# Tracing side-chain replacements in a minibinder against a Porticoccaceae cupin

The surface covered by this binder was a patch of strands and adjoining loops on a cupin from a Porticoccaceae bacterium, with greasy side chains set among charged and polar ones. The binder was a helical protein of 64 residues. All structures and binding outcomes described here came from computer prediction, and none was measured.

Target sequence: MQVINLNEKFNLFSEQWSPKIIATLNDHHFKVAKIQGEFVSHKHEDSDEAFIVLKGEMFIESPEQTIKIQEGEMCVVDKNTIHKPFALSECWIMLVELAGTVNTGDSNSANLESTAGSKI

Starting binder: MSRKEAVEILIKALEEAEKKGEDFYTFLRKLMKYAEHSPTMAELIKILFSADDYEEAIEWLKSQ

The two are predicted to dock like this:
């Protein structure tokens, strides 16, 4: 077993909207990302997705509401929920999701990183 | 537009949206899109995202 230092992992990259896999737990990945601006609206039909804010704050827009997630808070977006993450300033997040999940979900549009993420 | 004029416009817009029951952050998101051409308005609206609700946002604006 290895201790993972999250700050050290965030110091390894500067790309935004580019999730990095830092750990695996059963069939799930722990990913870290830096986000700023907005992502495309999307949903994941088959899996839930967790957003954990480590630094700064983010928002998740849905058809019914827009929620704020501040540093030290988290939100689980249930499967089949249309959502659009955004951040006004750079925000550091952790994602917890099934291995092989791509960030665009059901969208066909290209994004900054449409792959499952790079290991770091 | 002056900062004071922008503050007055935003107070009225927020009060009206609150009366209509619009979701706070959804409304701020709409305001940001419409204010893209006004650096003063955009800067003020970005600060309003730090508020928790309409009452806190309006209170902050009135103190400006």
């Amino acid at each position: 077993m290895q201790v993972i230092n999250l700050n050290e992992k965030f110091n390894l990259f500067s790309e935004q909207w580019s999730p990095k896999i830092i750990a695996t737990l059963n069939d799930h990945h722990f990913k870290v990302a830096k986000i700023q601006g907005e992502f495309v609206s999307h949903k994941h039909e088959d899996s839930d997705e967790a957003f954990i804010v480590l630094k700064g704050e983010m928002f998740i827009e849905s058809p019914e509401q827009t929620i704020k997630i501040q540093e030290g808070e988290m939100c689980v977006v249930d499967k089949n929920t249309i959502h659009k993450p955004f951040a006004l300033s750079e925000c550091w997040i952790m994602l917890v999701e099934l291995a092989g999940t791509v960030n665009t979900g059901d969208s066909n549009s290209a994004n900054l990183e449409s792959t499952a993420g790079s290991k770091i | 537009m002056s900062r004071k004029e922008a503050v007055e416009i935003l107070i009225k817009a927020l009060e009206e949206a609150e009366k209509k029951g619009e979701d706070f952050y959804t409304f701020l998101r709409k305001l940001m899109k419409y204010a893209e051409h006004s650096p003063t308005m955009a800067e003020l609206i970005k600060i309003l995202f730090s508020a928790d609700d309409y009452e806190e946002a309006i209170e902050w604006l009135k103190s400006q």

The target offered hydrophobic F59, F86 and L88, acidic E38 and E61, and a strand running from Q65 to K68. In the starting model, the binder's second helix laid Y25 against target F59, T66 and K68, and paired R29 with the two glutamates. The third helix placed F49 on the hydrophobic patch, and D52 in the following loop formed a salt bridge with target K68. Each trial was built on the best design so far, called the working design, and compared with it.

## Trial 1: D23->Q/A51->F/D53->N

These replacements scored above the starting binder and became the working design. All lay in binder loops. Q23 gave up the aspartate's hydrogen bond to the target T66 backbone, F51 only grazed target K68, and position 53 stayed out of contact. Elsewhere, binder M32 reached target L88 and binder K33 paired with target E61. Removing negative charge might have suited the partly acidic site, but no single replacement could be credited.

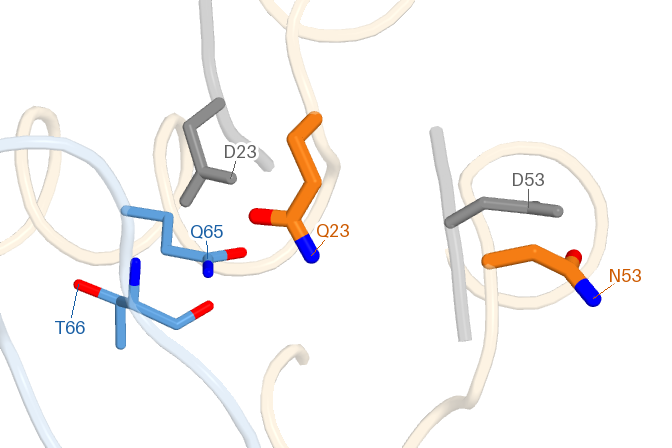
D23->Q and D53->N are shown with target Q65 and T66, with old side chains gray, new ones orange and target residues blue. Here and below, any dashes link polar atoms that lie close in one sampled model; only those that persist from model to model count as bonds in the text.

## Trial 2: Q23->L/T26->N/K46->Y

This combination was computed to be unfavorable. On the second helix, N26 hydrogen-bonded to the backbone of target E64 as well as T66. However, Y46 on the third helix made less contact with target L88 than the lysine had, L23 merely brushed target Q65, and binder K33 lost its salt bridge. Extra hydrogen bonding did not guarantee a better design.

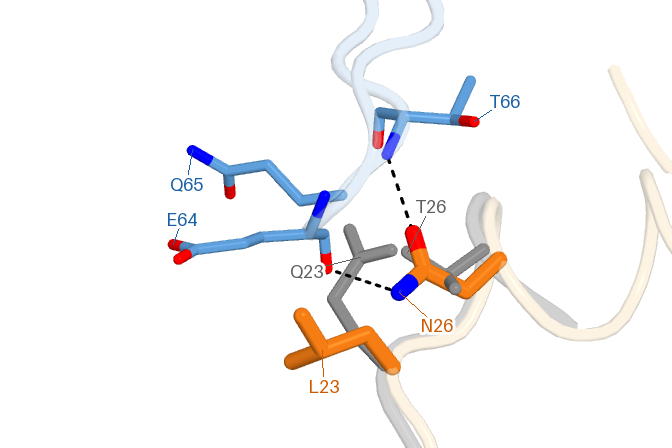
T26->N and Q23->L appear with target E64, Q65 and T66.

## Trial 3: Q23->L/T26->Y

The pair scored far below the working design, and the binder could not be placed reliably. T26 had hydrogen-bonded to the target T66 backbone. Since L23 had been compatible with a defined complex in trial 2, the bulky tyrosine was the likelier cause.

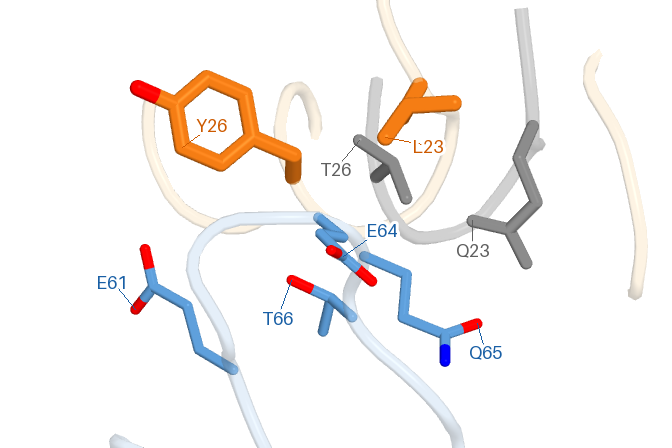
T26->Y and Q23->L are drawn with target E61, E64, Q65 and T66.

## Trial 4: Y25->L/F49->T/D52->Y

Together these were computed to be strongly unfavorable, leaving the binding geometry uncertain. They removed the aromatic rings that had rested on target F59 and the carboxylate that had paired with target K68. With so much altered, the responsibility could not be apportioned.

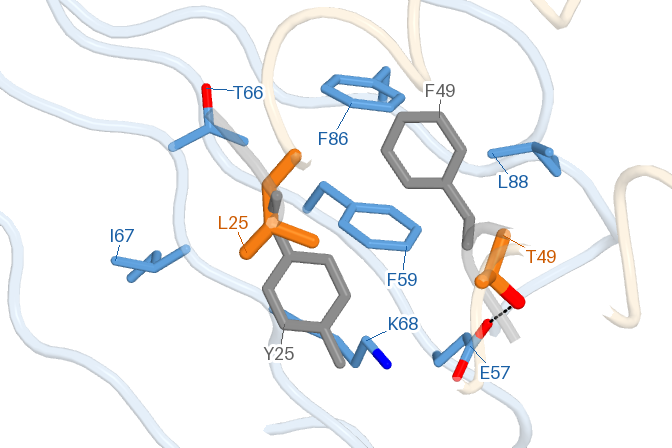
F49->T and Y25->L are shown with target E57, F59, T66, I67, K68, F86 and L88.

## Trial 5: M32->G

Glycine here scored below the working design. The methionine had reached from the second helix to target L88, whereas G32 made no lasting contact. Lost hydrophobic burial was a plausible cost, as was glycine's tendency to loosen helices.

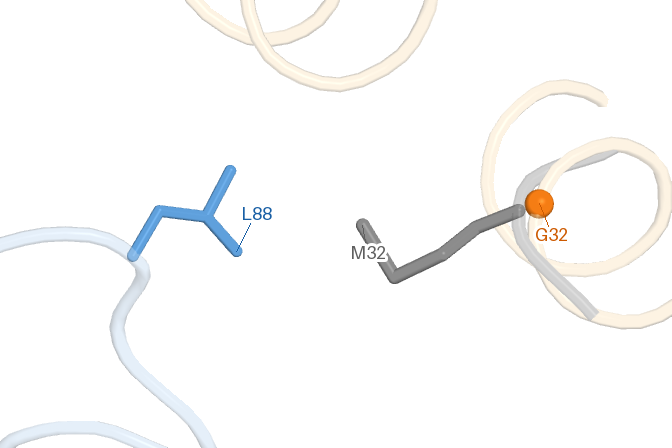
M32->G appears beside target L88.

## Trial 6: T26->L

On its own, this replacement was computed to be highly unfavorable, and no dependable complex emerged. Leucine's side chain could not reproduce threonine's hydrogen bond to the target T66 backbone. Polar asparagine had preserved a defined complex while leucine and tyrosine had not, suggesting a need for a compact hydrogen-bonding group.

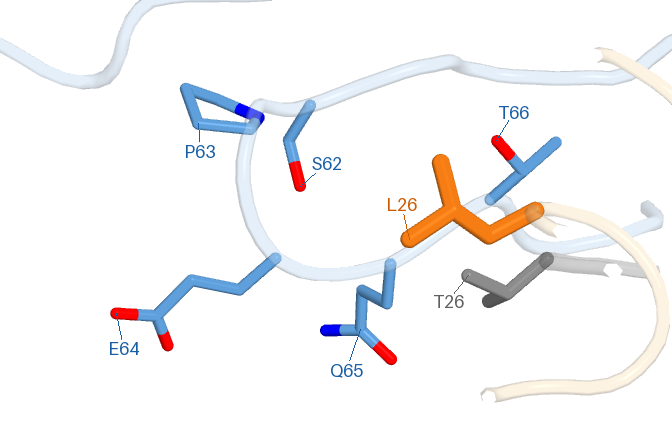
T26->L is drawn with target S62, P63, E64, Q65 and T66.

## Trial 7: Y25->D

The aspartate variant scored far below the working design and had no trustworthy placement. Tyrosine had spanned target F59, T66 and K68. Although a carboxylate could in principle pair with that lysine, it probably could not replace the ring's broad contact surface.

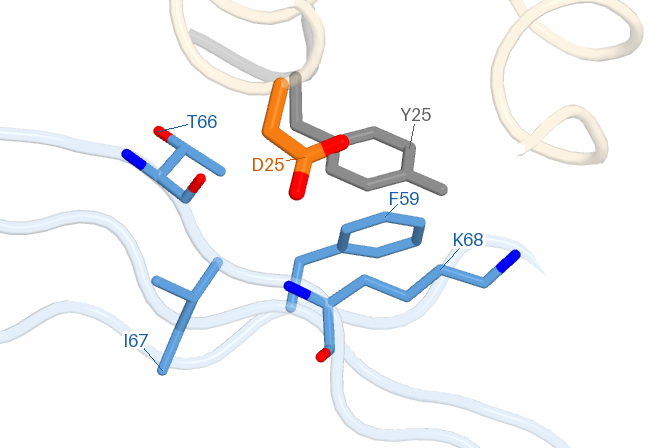
Y25->D, laid onto the earlier design's pose, is shown with target F59, T66, I67 and K68.

## Trial 8: Y25->A/R29->L

A strongly unfavorable result was computed for this pair, with the binder's position unresolved. Alanine removed the ring again, and leucine removed the charge that had engaged target E38 and E61. Since changing Y25 alone had already been damaging, this revealed little about R29 itself.

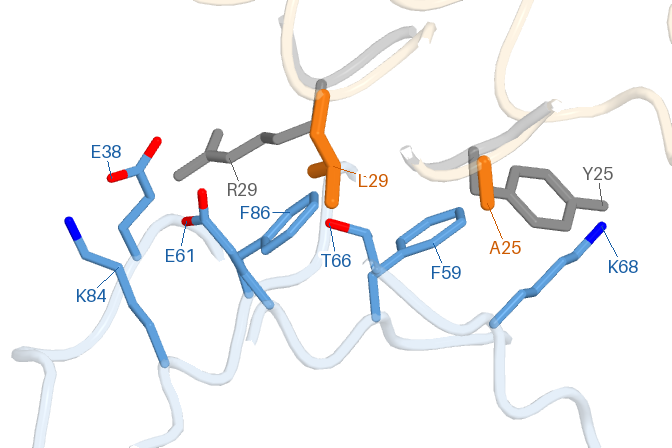
R29->L and Y25->A, laid onto the earlier design's pose, appear with target E38, F59, E61, T66, K68, K84 and F86.

## Trial 9: K19->A/F49->G

This variant scored above the working design and replaced it. Position 19, on the first helix, had no steady target contact before or after. F49 had lain against target F59, F86 and L88, while G49 offered only a backbone hydrogen bond to target K68. Meanwhile, binder L28 gained contact with target F59, and binder Y25 with target I67, although binder K33 lost its salt bridge. Removing the ring may have let the second helix settle more snugly, but this trial did not separate the replacements.

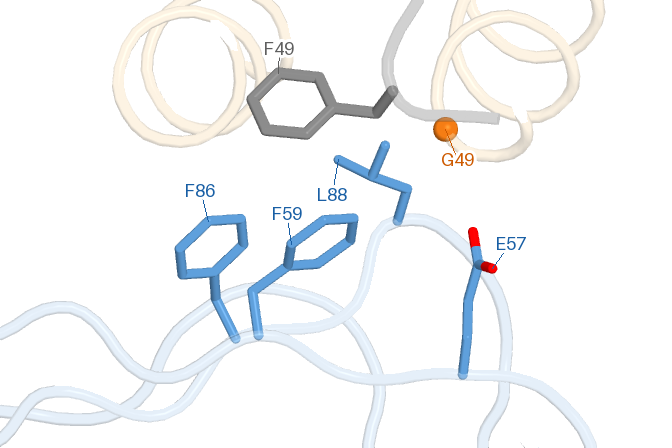
F49->G is shown with target E57, F59, F86 and L88.

## Trial 10: L28->R

Arginine was computed to be very unfavorable and left no credible binding arrangement. From the second helix, L28 had nestled against target F59 and L88. Pushing a long, charged side chain into that greasy spot probably carried a heavy cost.

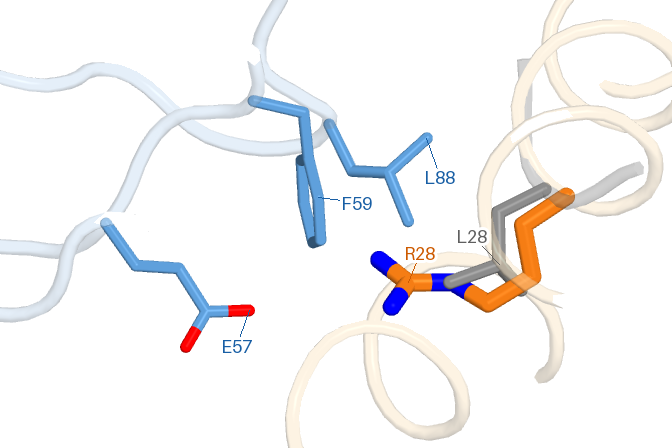
L28->R appears with target E57, F59 and L88.

## Trial 11: A35->M

Methionine scored above alanine and was carried into the working design. A35, on the second helix, had made no steady target contact, and M35 only skimmed target L88. Binder R29 and M32 lost some contact with target E38, and binder K46 with target S89. The contacts did not explain the gain.

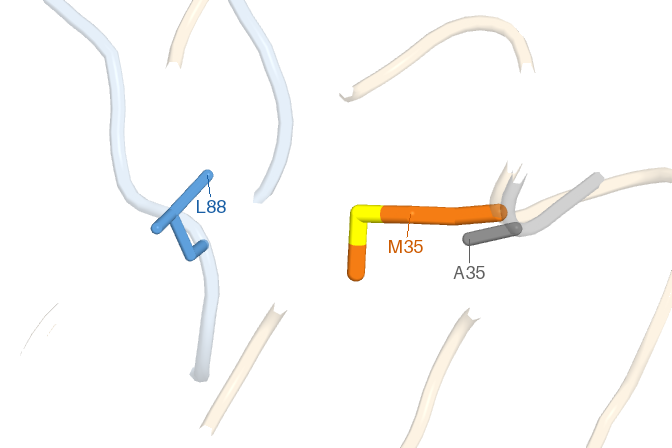
A35->M is drawn beside target L88.

## Trial 12: M32->T

This replacement was computed to be unfavorable. M32 had by then covered target G37, F86 and L88. Threonine traded those contacts for a hydrogen bond to target E38, while binder M35 leaned more fully on L88. As with glycine, the shorter side chain apparently left too much hydrophobic surface uncovered.

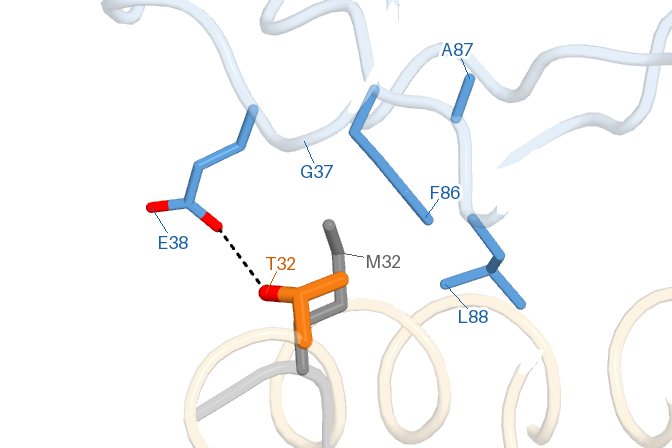
M32->T is shown with target G37, E38, F86, A87 and L88.

## Trial 13: Q23->E/L28->F/R29->K

Despite their conservative chemistry, these replacements scored far below the working design. F28 still touched target F59 and L88, and K29 kept the salt bridges to target E38 and E61, though its charge sat near target K84. E23 lost the hydrogen bond that Q23 had by then formed to the target T66 backbone. That loss, charge repulsion or crowding by the ring could each have contributed.

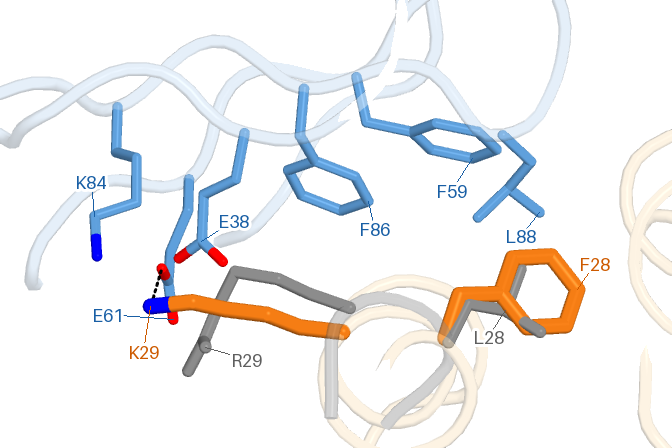
R29->K and L28->F appear with target E38, F59, E61, K84, F86 and L88.

## Trial 14: Y25->R/R29->Q

The pair was computed to be strongly unfavorable, with no reliable fit to the target. Arginine replaced the ring with a positive charge where target K68 had been a neighbor, and neutral glutamine could not form salt bridges with target E38 and E61. Either change might have been enough.

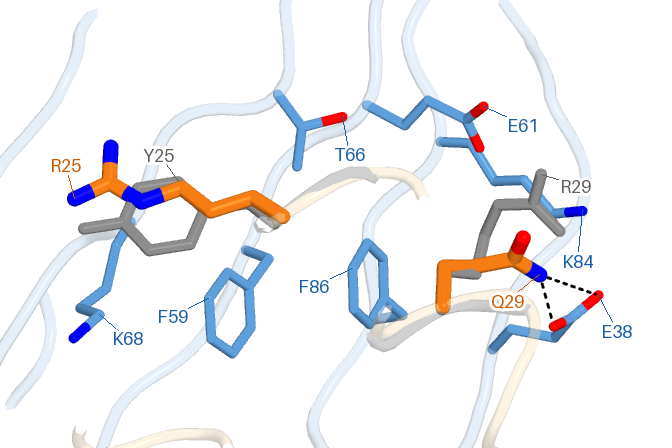
Y25->R and R29->Q are drawn with target E38, F59, E61, T66, K68, K84 and F86.

## Trial 15: L28->R/M32->L/K46->L

This set scored far below the working design, and the modelled complex was uncertain. M32 had covered target G37, F86 and L88, while K46 had only fringed the site. Because L28->R alone had been similarly damaging, neither new leucine could be judged.

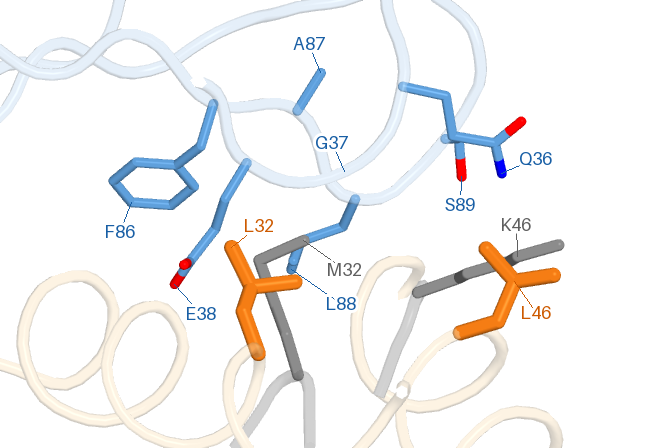
M32->L and K46->L are shown with target Q36, G37, E38, F86, A87, L88 and S89.

## Trial 16: Y25->N/I45->L/F51->E

The computed effect was highly unfavorable, and the binder found no well-defined position. I45 had only grazed target L88, and F51 had bonded to target K68 through its backbone, which glutamate also possesses. Loss of the tyrosine ring was therefore the leading suspect.

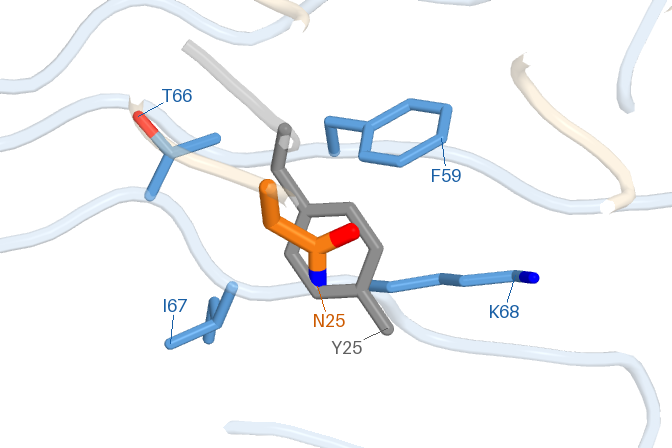
Y25->N appears with target F59, T66, I67 and K68.

## Trial 17: G49->F

Restoring phenylalanine scored far below keeping glycine. The ring regained target F59, F86 and L88, and the backbone bond to target K68 survived. Yet binder Y25 lost target I67, binder Q23 lost some contact with target T66, and binder R29 sat near the like charge of target K84. This reversal isolated the value of glycine and suggested that the ring, however well matched chemically, disturbed the seating of the second helix.

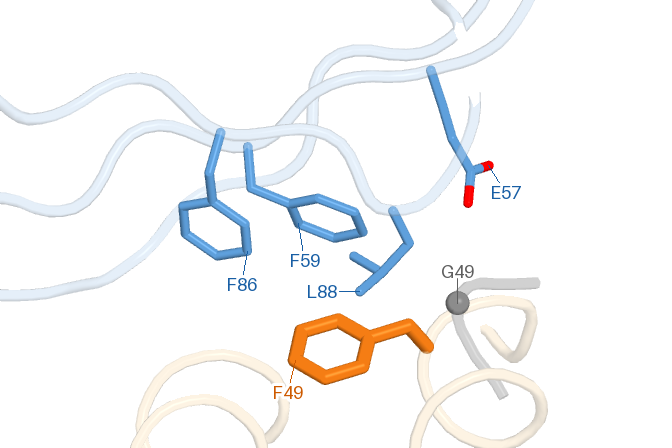
G49->F is drawn with target E57, F59, F86 and L88.

## Trial 18: G49->L/D52->A

These replacements were computed to be very unfavorable. L49 touched target F59 and L88, but binder L28 lost F59 and binder Y25 again lost target I67, consistent with bulk at position 49 getting in the way. Alanine also abolished the salt bridge to target K68, so the cost may have been shared.

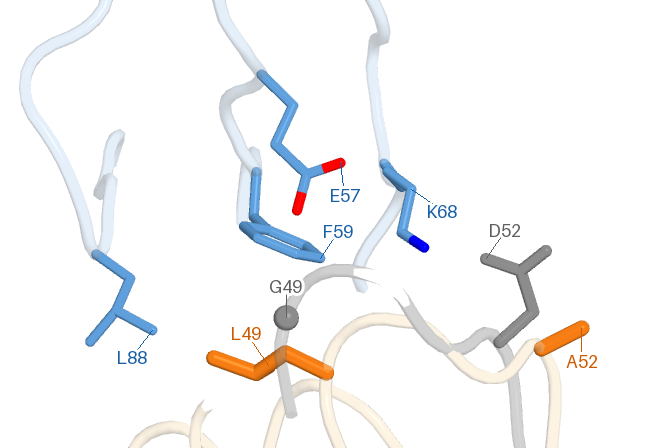
G49->L and D52->A are shown with target E57, F59, K68 and L88.

## The resulting design

The best design was the one from trial 11, carrying K19->A/D23->Q/A35->M/F49->G/A51->F/D53->N. It scored far above the starting binder, and its interface was predicted with confidence.

Final binder: MSRKEAVEILIKALEEAEAKGEQFYTFLRKLMKYMEHSPTMAELIKILGSFDNYEEAIEWLKSQ

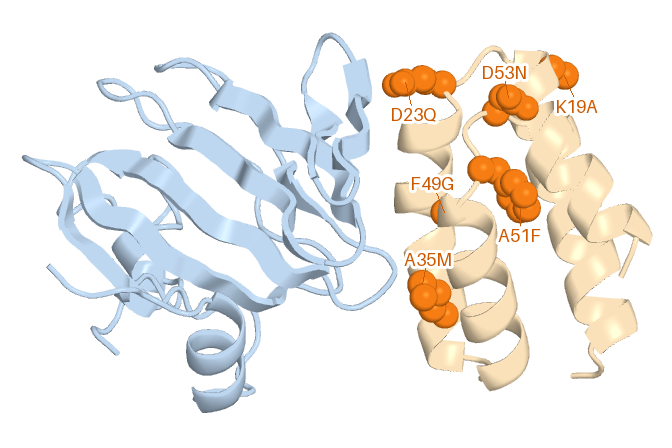
The whole final complex is shown with the target pale blue, the binder pale orange and the side chains that differ from the start as orange spheres.

## What the target wanted from a binder

The predictions favored an interface carried mainly by the binder's second helix. They called for tyrosine at position 25 across target F59 and T66 to K68, a compact hydrogen-bonding threonine at 26 beside target T66, and hydrophobic L28 and M32 over target F59, F86 and L88. Methionine at 35 helped for unclear reasons. Binder Q23 bonded to target T66, R29 paired with target E38 and E61, and D52 paired with target K68, though none of these positions was varied alone.

On the third helix, the predictions favored glycine at 49, whose backbone joined that of F51 in bonding to target K68. They argued against losing the ring at 25, large nonpolar groups at 26, positive charge at 28, short side chains at 32 and bulk at 49, even when that bulk added hydrophobic contact.